Scientist: The target is a two-component system response regulator from Verrucomicrobiota, possibly just one domain of it. The site spans helices and neighbouring loops, mixing acidic and hydrophobic side chains.

The target sequence is: MKQRLLIVDDEPQIRELLGMFLEQKGFEIYRAGTAQECLDRVKASHPDLVVLDINLAGEDGLEVLVQIKELRPITKVVMLTGMGFLEDLLKEALNKGADGYVSKVLPMDELLAAIRRILPAA

The starting nanobody is: EVQLVESGGGLVQPGGSLRLSCVGSGRLDSNYYLGWYRQAPGQEPEFLARIWRSGSLYYADSVKGRFTISRDLAKSTVYLQMDYLKPEDTAVYYCNAINLRAEINAWGQGTQVTVSS

The predicted pose of the binder on its target:
């Protein structure tokens, strides 16, 4: 059974690129472009893991993380971030329930490695 | 854009206490993650404490139990209460305000804390 990933990013090109990449690696892919779509999809589809952009179209992705964990504590969350200056805040996010974080500027294999580390082996 | 001004630094003996204040020129409302860092000469900046938007607190291990961060949003102010100060706490202390929605990452100019007998 394919593990189910929800890709949450407001930029359609990034959302599609990541989705296609991870789908080719054997995951079932769901997509959301807003905080509300993300929460609705978590309720409806029960993804195993959410890849969550920290800055989601002027929304605060860390607030969405907290809401996901309140809604479904078992759902894993990996934060996706633009770069470096937020590293301490992202480490704090681990203490608030995030299961990992990955920079957007790194190769997509880094995201894949993080996902595989967090989800039970398939 | 917000400008931050720290105050309350000074000279204190080991074992003493200080309270730092940081006032924002703009409104520091509940959209901000508010924190404190310090930097000693020749060292990398060190994270100390942060208040998340929800009011949740996070402390670096080096200061947990000795330092307390708090905020007064009505006064656009964040505080750092520092107890049981040690010579190794000697540094310039900076407050930091992050608003992810507005893409703001603001820093103050710093206030000197010197712990010496």
């Amino acid at each position: 059974m394919k593990q189910r990933l929800l890709i949450v990013d407001d930029e359609p090109q990034i959302r599609e690129l990541l989705g296609m990449f991870l789908e080719q690696k054997g995951f079932e892919i769901y997509r959301a472009g807003t905080a509300q779509e993300c929460l609705d999809r978590v309720k409806a589809s029960h993804p195993d893991l959410v890849v969550l952009d920290i800055n989601l179209a002027g929304e605060d992705g860390l607030e969405v993380l907290v809401q996901i964990k309140e809604l479904r504590p078992i759902t894993k969350v990996v934060m996706l971030t633009g770069m470096g200056f937020l590293e301490d805040l992202l480490k704090e996010a681990l203490n608030k329930g995030a299961d990992g974080y990955v920079s957007k500027v790194l190769p997509m294999d880094e995201l894949l490695a993080a996902i595989r580390r967090i989800l039970p082996a398939a | 854009e917000v400008q931050l001004v720290e105050s309350g630094g000074g000279l204190v003996q080991p074992g003493g206490s200080l309270r730092l204040s940081c006032v924002g020129s703009g409104r520091l409302d509940s959209n901000y993650y508010l924190g404190w860092y310090r930097q000693a000469p020749g060292q990398e900046p060190e994270f100390l404490a942060r208040i998340w938007r929800s009011g949740s607190l996070y402390y670096a291990d080096s200061v947990k139990g000795r330092f307390t961060i708090s905020r007064d949003l009505a006064k656009s102010t964040v505080y750092l209460q520092m107890d049981y100060l040690k010579p190794e706490d000697t540094a310039v202390y900076y407050c930091n305000a992050i608003n992810l929605r507005a893409e703001i990452n603001a820093w103050g100019q710093g206030t000197q804390v010197t712990v010496s007998s």

How should I read the outcomes?

Colleague: All structures and binding effects here are predicted by computation, not measured. Numbering runs sequentially along each chain, without an antibody scheme. Each variant is built from and compared with the template, the best nanobody so far.

Scientist: What does R50I/R101N do?

Colleague: Its predicted effect is strongly negative. In the template, R50 in CDR2 forms a salt bridge with target E92, while R101 in CDR3 lies along target G58, E59 and D60 and hydrogen-bonds to the backbone of G58. The variant cannot be placed reliably. Losing two positive charges beside acidic residues may be the cause, but the mutations cannot be judged separately.

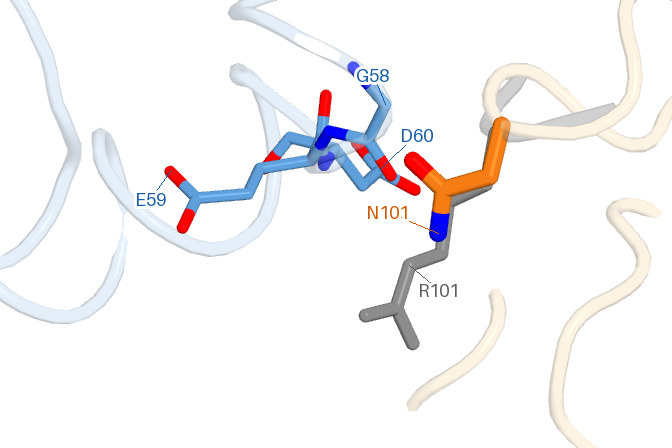
R101N, with the variant overlaid on the template's pose, showing the old side chain in gray, the new in orange and target G58, E59 and D60 in blue. In every panel, a dashed line is a polar contact in that particular model; the text goes by what most predictions agree on, which may be fewer bonds.

Scientist: And R101I alone?

Colleague: The predicted effect is positive, and this variant becomes the template. Isoleucine keeps only the contact with target G58, without the hydrogen bond, while the backbone of binder L100 gains a hydrogen bond to target N55. A shorter, less flexible side chain may help CDR3 settle against this loop.

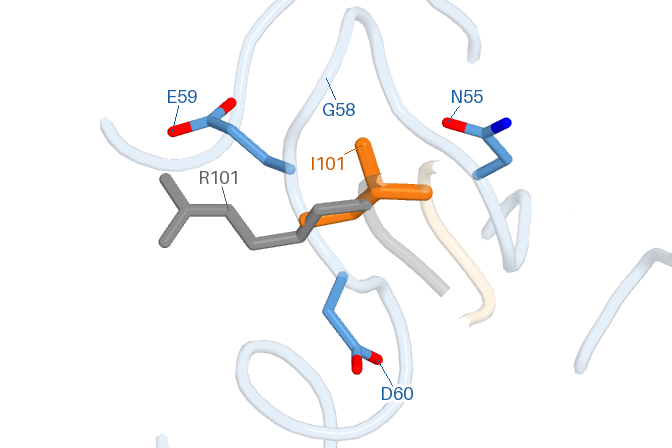
R101I beside target N55, G58, E59 and D60.

Scientist: What about Y58F/I104Q?

Colleague: The pair has a strongly positive predicted effect, and both mutations enter the template. In CDR2, F58 still rests against target E92 and K96, though it lacks the hydroxyl that bonded to K96. Position 104 in CDR3 only grazes target F85 before and after, and binder I101 gains contact with target D60. These small changes do not explain so large a gain, and neither mutation can be credited alone.

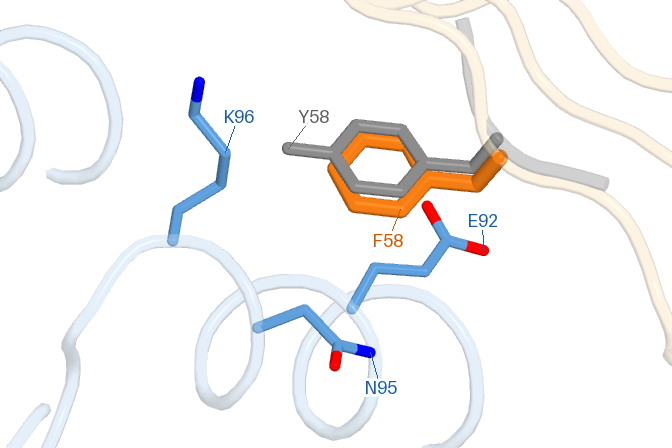
Y58F with target E92, N95 and K96.

Scientist: How does F58Y/I101V fare?

Colleague: It comes out negative in the prediction, so the template stays. The restored tyrosine touches target E92 and hydrogen-bonds to N95, leaving K96. V101 keeps the contacts with target G58, E59 and D60 and adds a backbone hydrogen bond to N55. Extra hydrogen bonds do not guarantee improvement, and the contacts leave the loss unexplained.

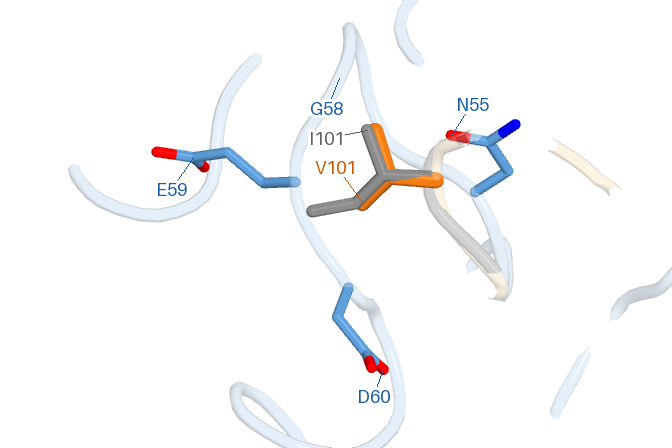
I101V near target N55, G58, E59 and D60.

Scientist: What happens with I101M?

Colleague: The predicted effect is about neutral, and I101 is kept. Methionine lies against the same target residues, G58, E59 and D60, suggesting that either hydrophobic side chain fits. Binder R53 gains a salt bridge to target E63 and binder I98 reaches target F85, with no net benefit.

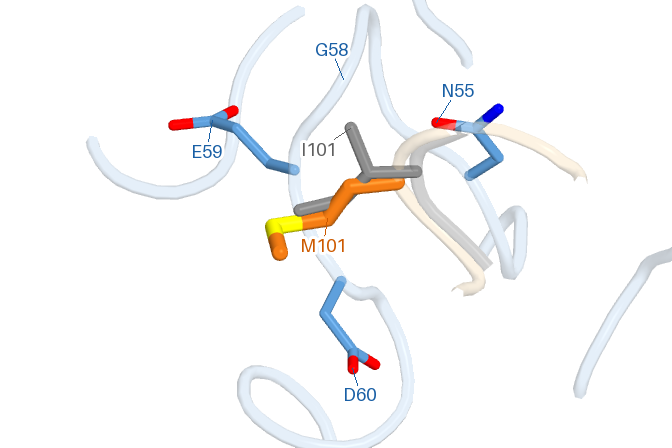
I101M alongside target N55, G58, E59 and D60.

Scientist: And I98F, also in CDR3?

Colleague: That has a negative predicted effect. Isoleucine sits against target L86 and L89, and phenylalanine adds F85. However, binder L100 loses target L86 and L89 while gaining N55, and framework F47 shifts from target E92 to D88. The larger ring may displace L100 from the hydrophobic patch, a cost that a new backbone hydrogen bond from binder I101 to target N55 apparently cannot repay.

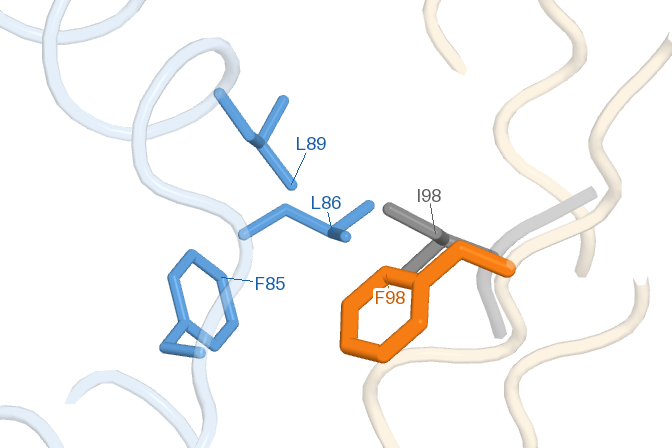
I98F with target F85, L86 and L89.

Scientist: What does S56G/L100I change?

Colleague: The predicted effect is roughly neutral, so neither mutation is adopted. In CDR2, glycine gives up serine's hydrogen bond to target K96 and hardly reaches it. I100 retains target I54, D60, L62 and L89 and the backbone bond to N55, trading contact with L86 for packing against N55. Both changes may be tolerated, or they may offset each other.

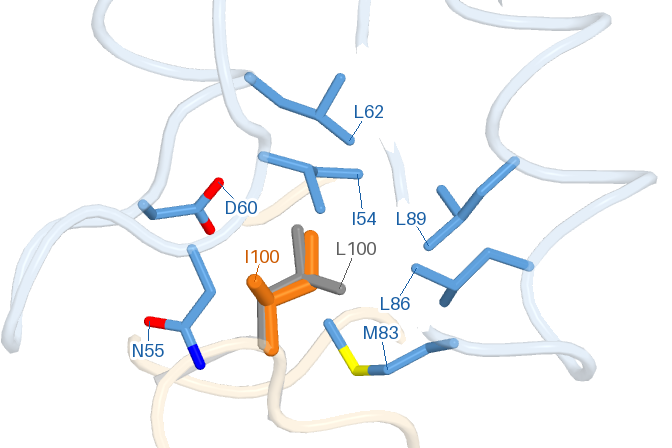
L100I among target I54, N55, D60, L62, M83, L86 and L89.

Scientist: What about W52V in CDR2?

Colleague: Its predicted effect is strongly negative. Tryptophan spreads across target L62, L89, E92, A93 and K96 and hydrogen-bonds to E92. With valine, no dependable binding arrangement emerges. Its small side chain probably cannot cover this helical surface, and it has no hydrogen-bond donor.

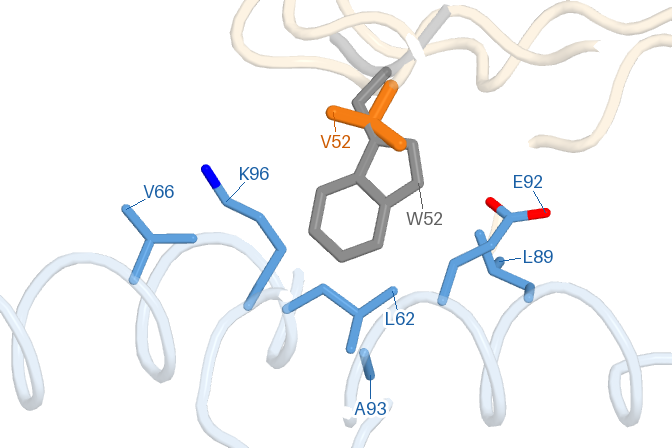
W52V overlaid on the template's pose, with target L62, V66, L89, E92, A93 and K96.

Scientist: And R50N/S56G?

Colleague: The prediction shows a large negative effect. The side chains that form the salt bridge to target E92 and the hydrogen bond to target K96 are both replaced, and the nanobody's placement becomes uncertain. S56G was tolerated alongside L100I, which casts suspicion on R50N, although this variant does not isolate it.

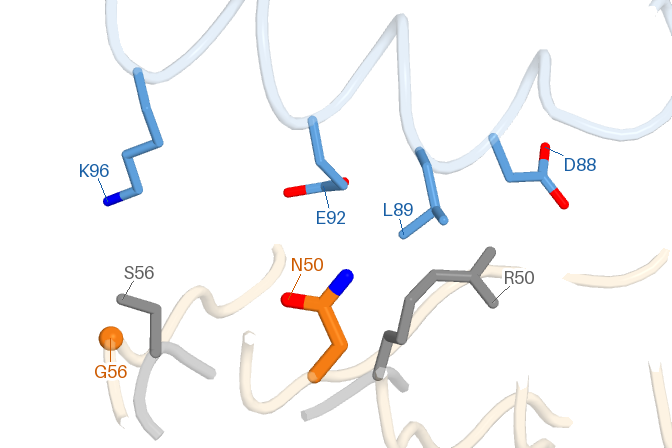
R50N/S56G with target D88, L89, E92 and K96.

Scientist: How does N105I in CDR3 do?

Colleague: The predicted effect is negative. Asparagine rests on target F85, whereas isoleucine finds no consistent partner. Binder L100 also loses target L86, though binder F47 gains target D88. A hydrophobic residue might seem suited to a neighbouring phenylalanine, but isoleucine's branched shape may fit poorly here.

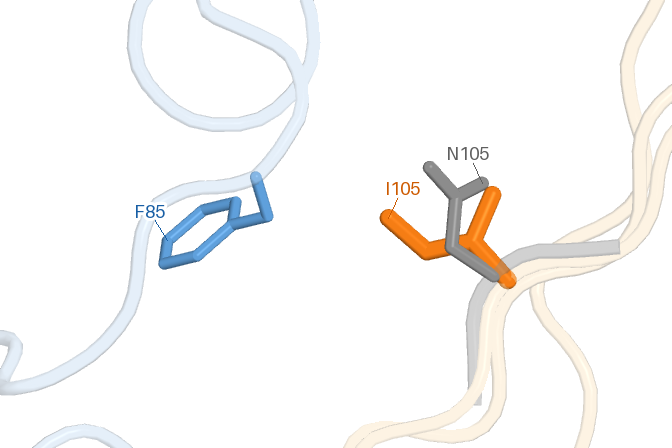
N105I and target F85.

Scientist: What does R50K do?

Colleague: It has a strongly negative predicted effect. Arginine both lies against target E92 and pairs with its charge, while the lysine variant yields no trustworthy pose. Positive charge alone therefore seems insufficient. Arginine's reach and its flat guanidinium group, with several hydrogen-bond donors, may be what suits this carboxylate.

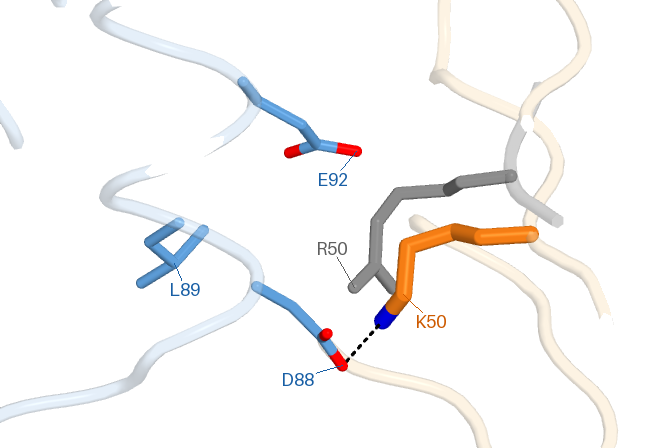
R50K with target D88, L89 and E92.

Scientist: And W52Y?

Colleague: The predicted effect is negative by a wide margin. Tryptophan's contacts, stretching from target L62 to K96, give way to an uncertain placement. Tyrosine is aromatic and can donate a hydrogen bond, but it probably cannot match the broad indole ring while also reaching target E92.

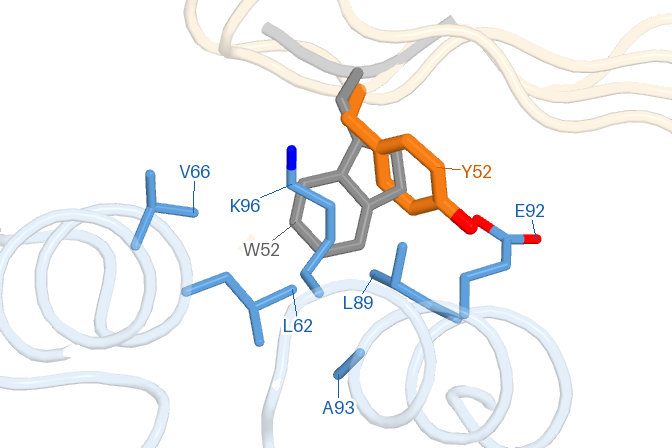
W52Y overlaid on the template's pose, with target L62, V66, L89, E92, A93 and K96.

Scientist: What about R50N by itself?

Colleague: A strongly negative effect is predicted. No reliable complex appears even with binder S56 present, so R50N is damaging on its own. Asparagine is short and neutral, and presumably cannot stand in for the salt bridge to target E92.

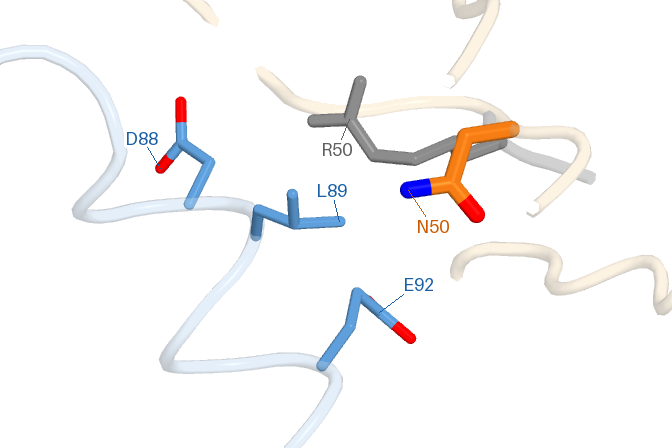
R50N with target D88, L89 and E92.

Scientist: What happens with R53N in CDR2?

Colleague: Its predicted effect is strongly negative. In the template, R53 lies against target D60 and forms a salt bridge with it. The variant adopts a different pose, in which N53 merely brushes target R117. This suggests that the charge pair helps hold the nanobody at its site.

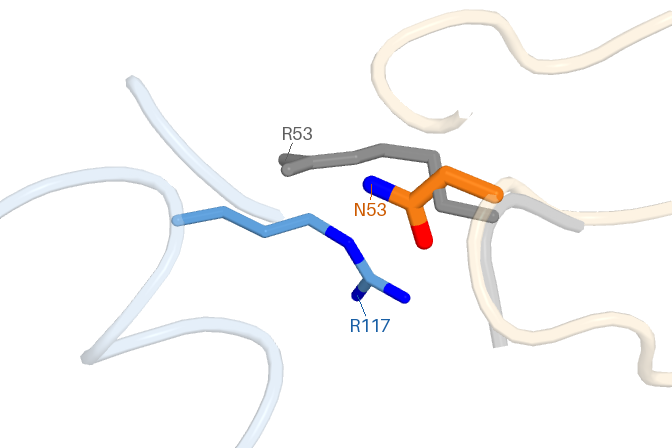
R53N with target R117, the template overlaid on the variant's pose.

Scientist: And R53H/E103Q?

Colleague: Together they give a large negative predicted effect. The pose changes, with H53 touching target A114 instead of pairing with D60. In CDR3, E103 hydrogen-bonds to target N55 and touches M83, whereas Q103 bonds to the backbone of target A98. Histidine is shorter than arginine and mostly uncharged, so the explanation for R53N may apply, though E103Q could contribute.

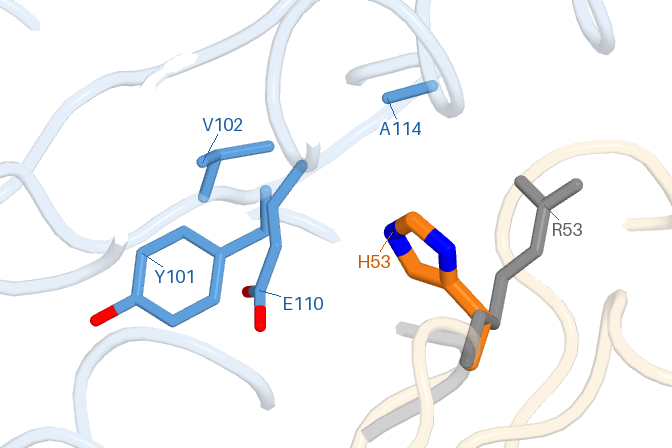
R53H with target Y101, V102, E110 and A114, the template overlaid on the variant's pose.

Scientist: How does W52V/F58E fare?

Colleague: The predicted effect is strongly negative. Two rings that lean on target E92 and K96 disappear, and the binding geometry is unresolved. Glutamate might be repelled by target E92, but W52V already causes a large loss alone, so the share of F58E is unknown.

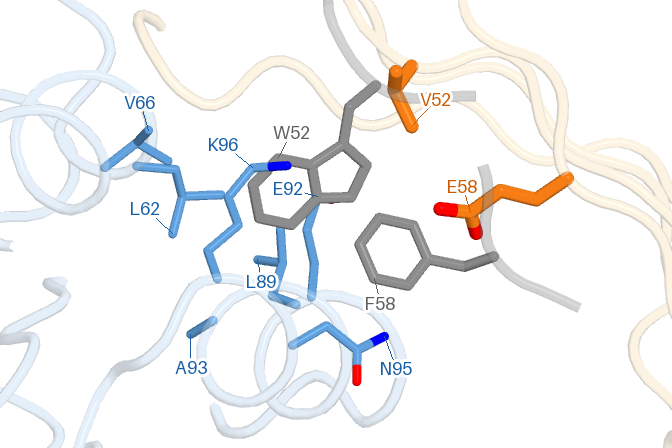
W52V/F58E with target L62, V66, L89, E92, A93, N95 and K96.

Scientist: What does S56T do?

Colleague: It is negative in the prediction. Threonine touches target K96 without making serine's hydrogen bond, and binder I101 loses contact with target D60. The glycine-containing S56G/L100I also lacks that bond yet is neutral, so threonine's added methyl group may be the greater problem.

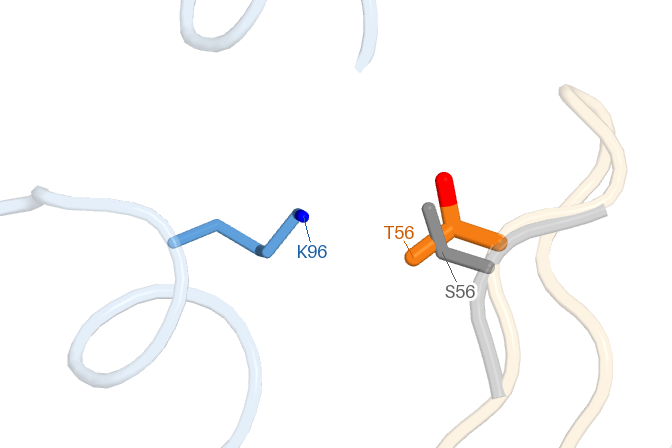
S56T beside target K96.

Scientist: And W52I/F58Y?

Colleague: That pair has a strongly negative predicted effect. In the template, W52 covers target L62, L89 and A93 and shares E92 and K96 with binder F58. The variant has no convincing pose. Losing the indole is the likelier cause, given the other replacements at 52, but neither mutation is isolated.

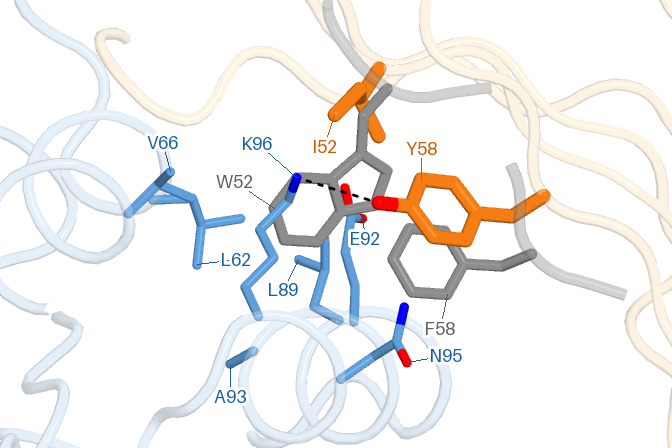
W52I/F58Y with target L62, V66, L89, E92, A93, N95 and K96.

Scientist: Which design is best overall?

Colleague: The template carrying Y58F/R101I/I104Q. Its predicted binding is far better than the starting nanobody's, with moderate confidence in the modelled interface.

Its sequence is: EVQLVESGGGLVQPGGSLRLSCVGSGRLDSNYYLGWYRQAPGQEPEFLARIWRSGSLFYADSVKGRFTISRDLAKSTVYLQMDYLKPEDTAVYYCNAINLIAEQNAWGQGTQVTVSS

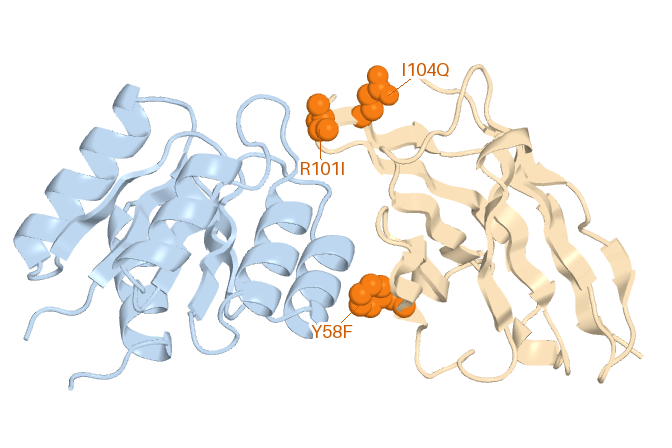
The final complex, with the target in pale blue, the binder in pale orange and the side chains of Y58F/R101I/I104Q as orange spheres.

Scientist: So what does this target want from a binder?

Colleague: The predictions favor three anchors in CDR2: arginine at 50 for target E92, tryptophan at 52 across target L62, L89 and A93, and arginine at 53 for target D60. Nearby, they favor a small residue at 56, and phenylalanine at 58 in combination with glutamine at 104.

In CDR3, they favor aliphatic side chains at 98 and 100 against the target's leucines, isoleucine or methionine at 101, and asparagine at 105 beside target F85. Binder Y33, Y37 and E103 hydrogen-bond to target D60, D88 and N55 respectively, though no variant tests them individually.

The predictions argue against added bulk at 56 or 98, isoleucine at 105 and, above all, replacing the anchors, even with relatives as close as lysine at 50 or tyrosine at 52.